Sequence variants of a minibinder against coenzyme PQQ synthesis protein C/D

The target was the bifunctional coenzyme PQQ synthesis protein C/D from Pseudonocardiaceae, possibly a single domain of it.

Target sequence: MAKPKLRTGVRLTYDRTRETHVLLFPEGVLVPNATAAAVLGLCDGEATVEEITASLGERYSGVRTQEVVALLEKLADRQVVRWT

Starting binder sequence: MSLEEREIERARREFNRLFRELNAEPERQGSPFGATIIPIRSRPMALELAREYADHAEVIETILAPQ

Here is the predicted structure of the unmutated complex.
Amino acid sequence: MAKPKLRTGVRLTYDRTRETHVLLFPEGVLVPNATAAAVLGLCDGEATVEEITASLGERYSGVRTQEVVALLEKLADRQVVRWT
Amino acid sequence: MSLEEREIERARREFNRLFRELNAEPERQGSPFGATIIPIRSRPMALELAREYADHAEVIETILAPQ
Repeated sequence: MAKPKLRTGVRLTYDRTRETHVLLFPEGVLVPNATAAAVLGLCDGEATVEEITASLGERYSGVRTQEVVALLEKLADRQVVRWT
Repeated sequence: MSLEEREIERARREFNRLFRELNAEPERQGSPFGATIIPIRSRPMALELAREYADHAEVIETILAPQ
């Protein structure tokens, strides 16, 4: 189980009024910072956590796989993402 | 203004207030991965969000379903 995917009907979008990414899901609104939004944008069920980490490393220094896993585990617990 | 419109306007103001408080939090600025959840507390707030983020209508309908 190493390929995260946003749950059905959950999409990352950009709120132009508030100038931030937002994600609607059953428990509320998730508001990520830029790096978390980049991870969520790669959660398509096709990329592994390792591949997502490598992609972020091209844009952000110091990104570690364990930090990506920790974020995704929290979001899976909140039913924002699922493992495929 | 109808009661429903008043409720939606109140919900919009509350949501905007929560965003302001969120953007003032220092941990979001220094964290590699900040992901804050704003709970949806009321039906008027859920309706306001559905109007602003139409692509997520399926999620909003789930929140509005009777419990």

All structures and binding effects described here were predicted by computation, and none was measured in an experiment.

Trial 1 introduced Q29R and E58D into the starting binder, which served as the first reference. Predicted binding was about the same, and neither mutation was kept. Binder position 29, in a loop, made no lasting contact as either glutamine or arginine. In helix 3, D58 formed a salt bridge with target R11 that E58 had not made, while the binder's H56 and V59 exchanged some of their contacts for others. These gains and losses may have cancelled.

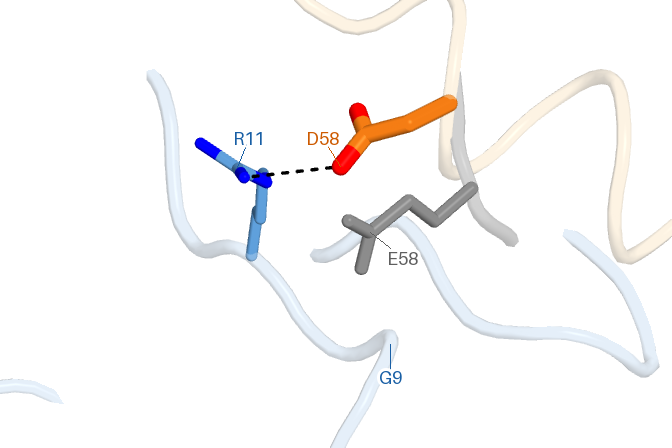
E58D is shown with target G9 and R11, with the old side chain in gray, the new one in orange and target residues in blue. Dashes in these pictures mark polar contacts in a single prediction; some don't hold up in repeat predictions, and the text doesn't count them.

Trial 2 tested I38N, which gave a far poorer predicted binder. In the reference, I38 lay in the binder's strand and shared a backbone hydrogen bond with target V29. The variant could not be placed reliably on the target. Asparagine has the same backbone groups, so the likely cause was the side chain: a branched, hydrophobic residue that favors strands gave way to a polar one that favors them less.

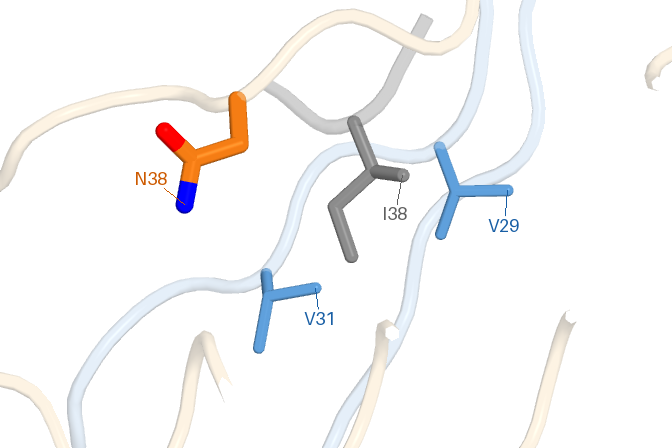
I38N is shown with target V29 and V31, with the variant laid onto the reference pose.

In trial 3, I37R was predicted to impair binding severely. Also in the binder's strand, I37 had rested against target F25, L30 and R78, and no dependable complex was obtained without it. Arginine would bring a positive charge into a largely nonpolar site and close to another arginine, which plausibly accounted for the loss.

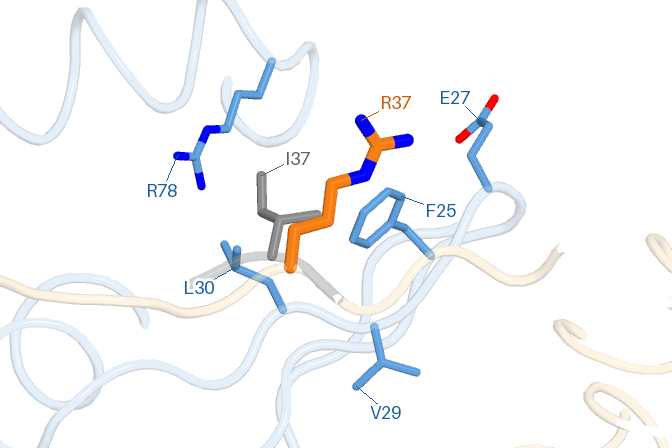
I37R is shown among target F25, E27, V29, L30 and R78.

Trial 4 combined F19D and Y53W, and the variant ranked worse. F19, in binder helix 1, had covered target R18, T20, V22 and V31. The binder's loop residue Y53 had lain against target T13, D15, V22 and L24, with hydrogen bonds to D15 and R18. Aspartate would put a charge beside the valines, and tryptophan would add bulk while removing the tyrosine hydroxyl. The variant's placement was uncertain, and either mutation could have been responsible.

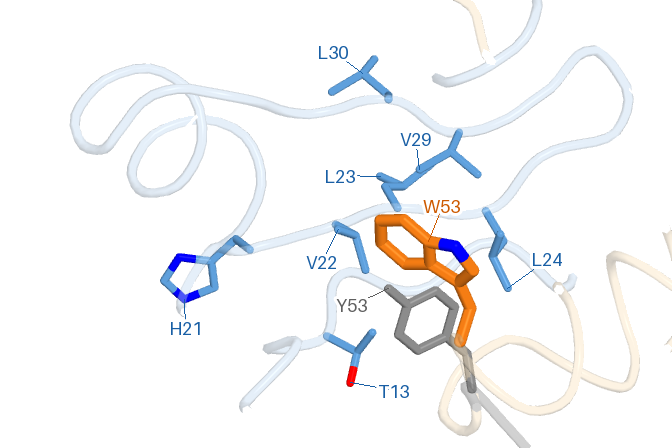
Y53W is shown near target T13, V22, L24 and V29, with the variant laid onto the reference pose.

With F19N and T36S in trial 5, predicted binding was much weaker. No trustworthy binding geometry emerged. The binder again lost the aromatic ring at position 19, and it also changed T36, whose backbone had paired with target V31. Serine can make that bond but lacks the branching that helps threonine support a strand. Both changes may have contributed, since neither was tested alone.

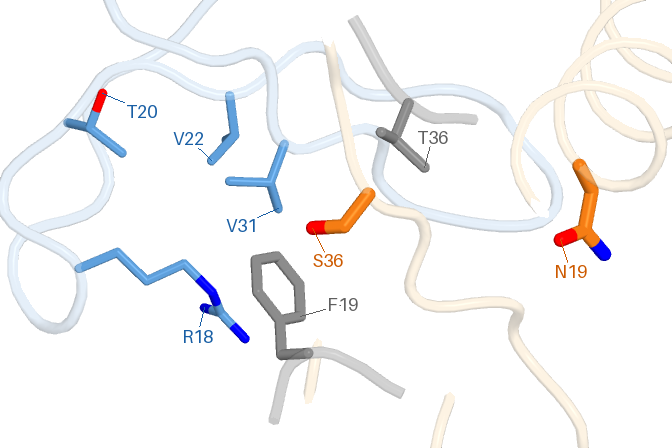
T36S and F19N are shown with target R18, T20, V22 and V31.

Trial 6 made the single mutation F15H and produced a poorer predicted binder. F15, a turn away from F19 in binder helix 1, had leaned on target R18 and V29. The new contacts could not be assigned with confidence, but the smaller, more polar histidine ring was probably a poorer partner for valine and for the hydrocarbon part of arginine.

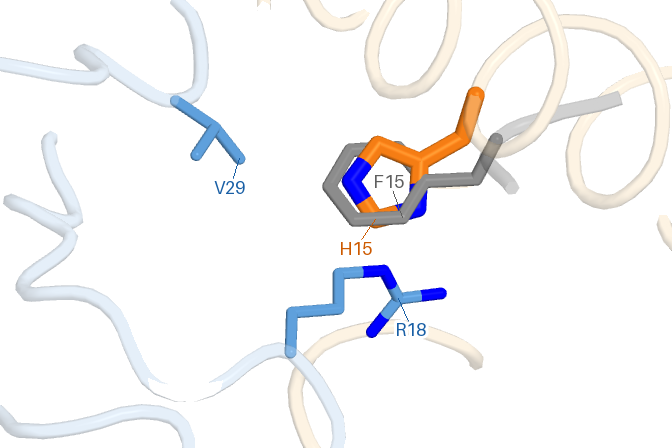
F15H is shown beside target R18 and V29.

Trial 7 tested I63W, and predicted binding was much stronger. In binder helix 3, I63 had touched target F25 and P26. The tryptophan spread over target L24, P26, G28 and V29 and formed a hydrogen bond to the backbone of F25. A broad ring with its own hydrogen-bond donor apparently suited this turn of the target. Other contacts shifted too, including a new salt bridge from binder E58 to target R11. This variant became the reference.

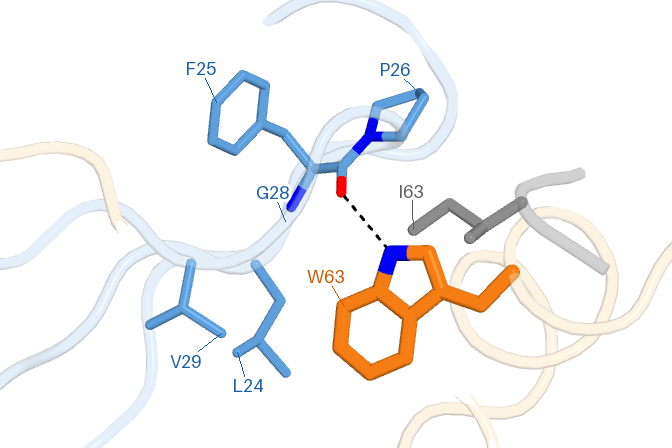
I63W is shown with target L24, F25, P26, G28 and V29.

Trial 8 added N23L and Y53R to the new reference, and the result ranked far worse. N23, in binder helix 1, had only grazed target V31, whereas Y53 had hydrogen-bonded to target D15 and covered V22 and L24. The variant had no reliable docked position. Arginine might pair with D15 but would hardly replace a ring on the nonpolar residues, making Y53R the likelier, though unproven, cause.

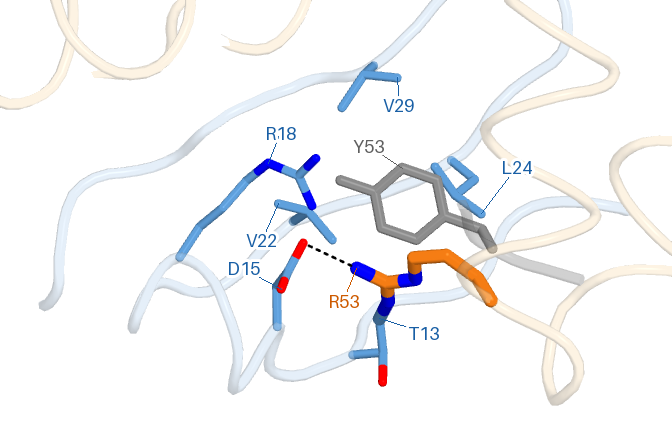
Y53R is shown with target T13, D15, R18, V22, L24 and V29.

In trial 9, the modelled interface deteriorated with P66R. The proline, at the end of binder helix 3, had made no persistent contact, and the arginine merely brushed target P26. Meanwhile, binder E58 lost its salt bridge to target R11, binder W63 lost target G28, and binder P32 lost target V63. In this setting the arginine seemed to offer too little to offset those losses.

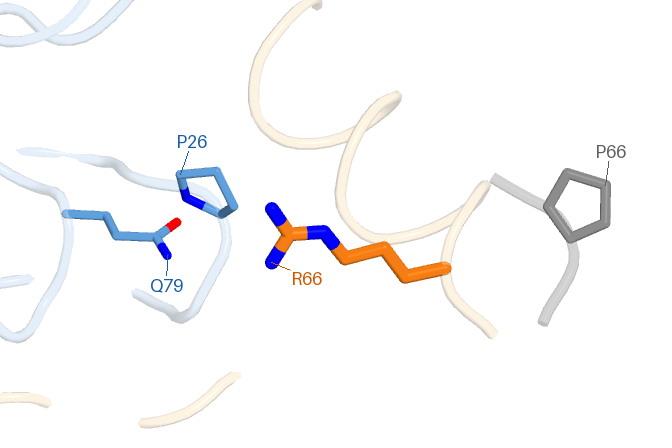
P66R is shown near target P26 and Q79, with the earlier binder laid onto the new pose.

Trial 10 introduced I60F and yielded a better predicted binder. In the reference, I60 of helix 3 no longer held a steady contact, whereas phenylalanine reached target L24. Binder H56 and V59 gained contact with target R11, and V59 also with P26, although binder T62 left P26 and W63 gave up its contact with L24 and its hydrogen bond to F25. The larger hydrophobic side chain probably seated the helix better overall. The reference now carried I60F and I63W.

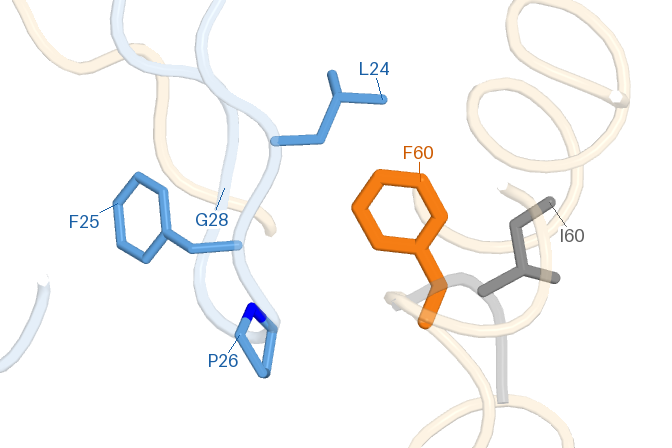
I60F is shown with target L24, F25, P26 and G28.

Trial 11 paired E58K with V59A, which was predicted to impair binding. Both lay in binder helix 3. The charge reversal removed the salt bridge to target R11, and the lysine found no regular partner. V59 had touched target R11, L24, F25 and P26, of which alanine retained only L24. Either the lost charge pairing or the lost packing could explain the result.

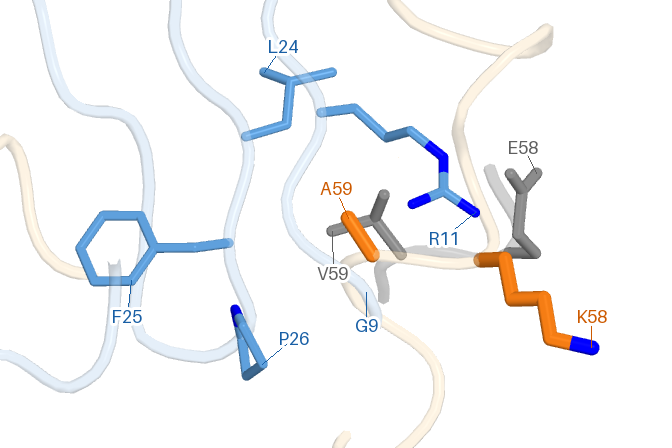
V59A and E58K are shown with target G9, R11, L24, F25 and P26.

E27A and T36V, in trial 12, made predicted binding weaker. The binder's loop residue E27 had made marginal contact with target N33, which alanine did not maintain. In the binder's strand, V36 preserved the backbone hydrogen bond to target V31. These small differences did not explain the decline or show which mutation caused it.

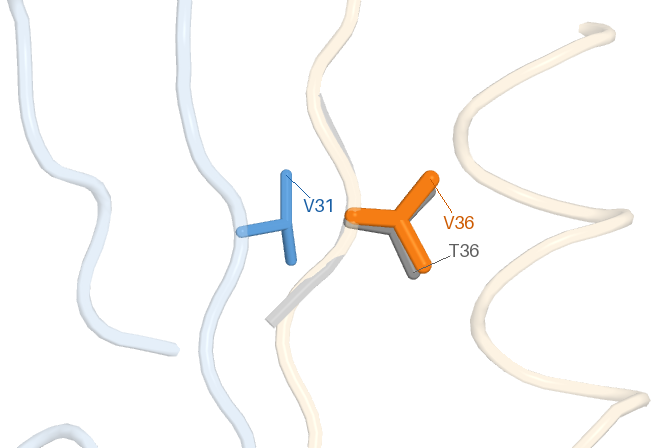
T36V is shown beside target V31.

Trial 13 tested P32A with L49R, and the ranking was essentially unchanged. In the binder's loop, A32 kept the backbone hydrogen bonds to target N33 and T35 but lost the proline's packing against V63 and E67. In helix 2, R49 lay against target V29 as leucine had, presumably using its hydrocarbon stem. The preserved contacts may have been the more important ones. Neither mutation was carried forward.

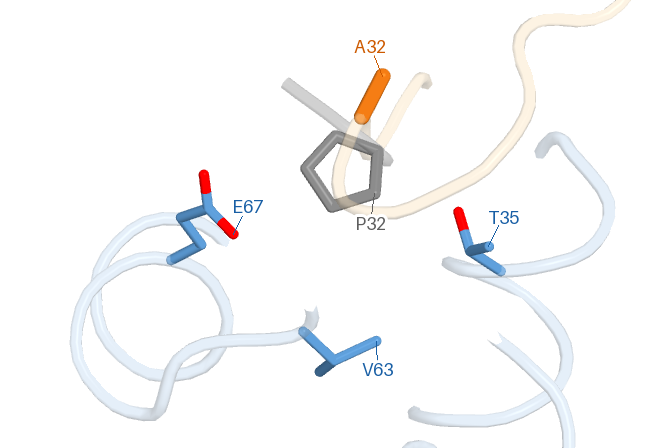
P32A is shown with target T35, V63 and E67.

Trial 14 made E58D alone and left predicted binding about level with the reference. Aspartate maintained the salt bridge to target R11, and binder H56 gained a hydrogen bond to the same arginine. Acidic side chains of either length thus appeared to serve, and the reference kept E58.

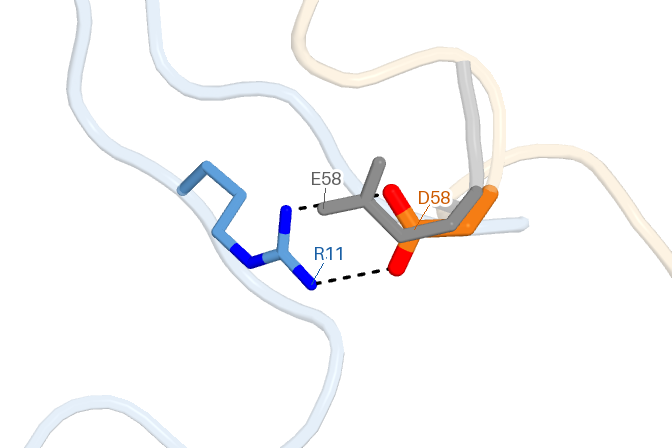
E58D is shown beside target R11.

Trial 15 combined L22A and P66R, and the modelled interface improved. In binder helix 1, A22 still touched target V31. R66 now formed a salt bridge with target E27. Binder I38, F60 and T62 gained contacts with target V31, V29 and P26, respectively, while binder V59 lost target R11 and W63 lost a hydrogen bond to the backbone of P26. P66R alone had ranked worse in trial 9, before I60F and without this salt bridge, so its effect may have depended on its surroundings, or L22A may have supplied the gain. Both mutations entered the reference.

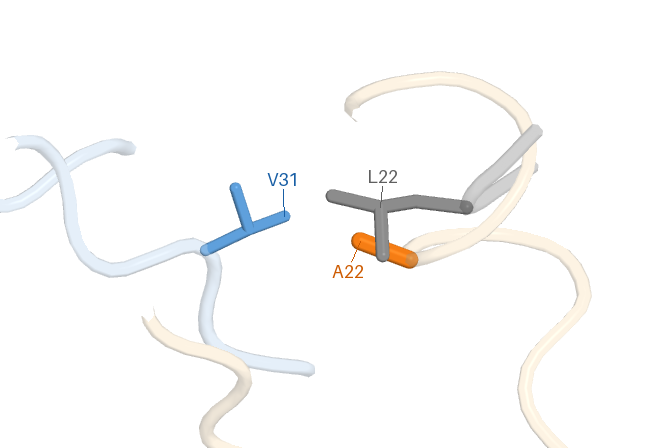
L22A is shown beside target V31.

In trial 16, L49Y was predicted to make little difference to binding. Tyrosine in binder helix 2 contacted target V29 just as leucine had, and elsewhere binder F33 lost touch with target V63. The ring found no additional partner, suggesting that extra size offered little here. The mutation was not kept.

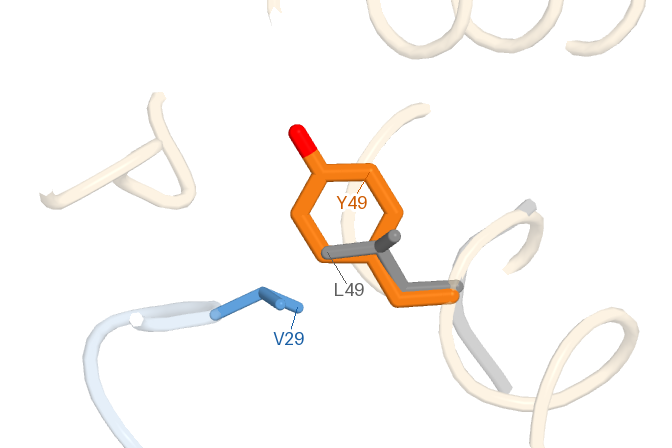
L49Y is shown beside target V29.

Trial 17 tested E48F, which ranked about the same as the reference and was not adopted. E48, in binder helix 2, had no stable contact, and phenylalanine only skimmed target R18. Binder E52 no longer sat near the like charge of target D15, but binder F33 again lost target V63. Position 48 was probably too peripheral to matter much.

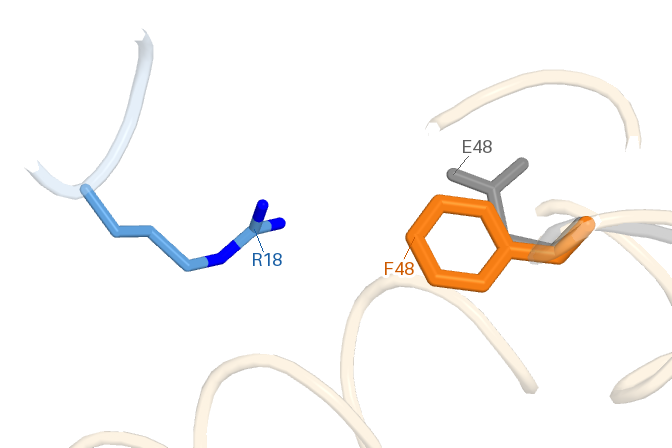
E48F is shown beside target R18.

The best design overall was the reference from trial 15, carrying L22A, I60F, I63W and P66R. It ranked far better than the start, and its interface was predicted with confidence.

Final binder sequence: MSLEEREIERARREFNRLFREANAEPERQGSPFGATIIPIRSRPMALELAREYADHAEVFETWLARQ

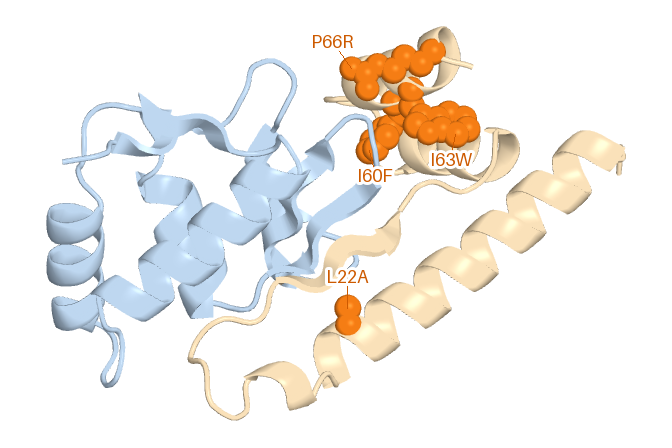
The whole final complex is shown with the target in pale blue, the binder in pale orange and the side chains that differ from the start as orange spheres.

Taken together, the predictions favored a binder whose backbone, at G34, T36, I38 and I40, paired with target N33, V31, V29 and E27. Hydrophobic, strand-forming isoleucines suited binder positions 37 and 38. Next to that strand, binder F33 nestled among target residues including V39, L56, V68 and L71, although it was never varied. Aromatic residues covered the target's sheet around R18, V22, V29 and V31, with phenylalanine favored at binder position 15 and, on the evidence of paired mutations only, phenylalanine at 19 and a tyrosine at 53 that hydrogen-bonded to target D15.

The clearest predicted gains came from large aromatic side chains in helix 3, tryptophan at 63 and phenylalanine at 60, against the target stretch from L24 to V29. The best design also had valine at 59, an acidic residue at 58 facing target R11, and arginine at 66 facing target E27, the last favored only together with A22 in a binder carrying F60. Binder positions 29, 32, 48 and 49 tolerated the mutations tried without benefit. The predictions argued against polar or charged replacements at binder positions 15, 37 and 38 and, less certainly, against replacing F19 or Y53, combining E58K with V59A, or combining E27A with T36V.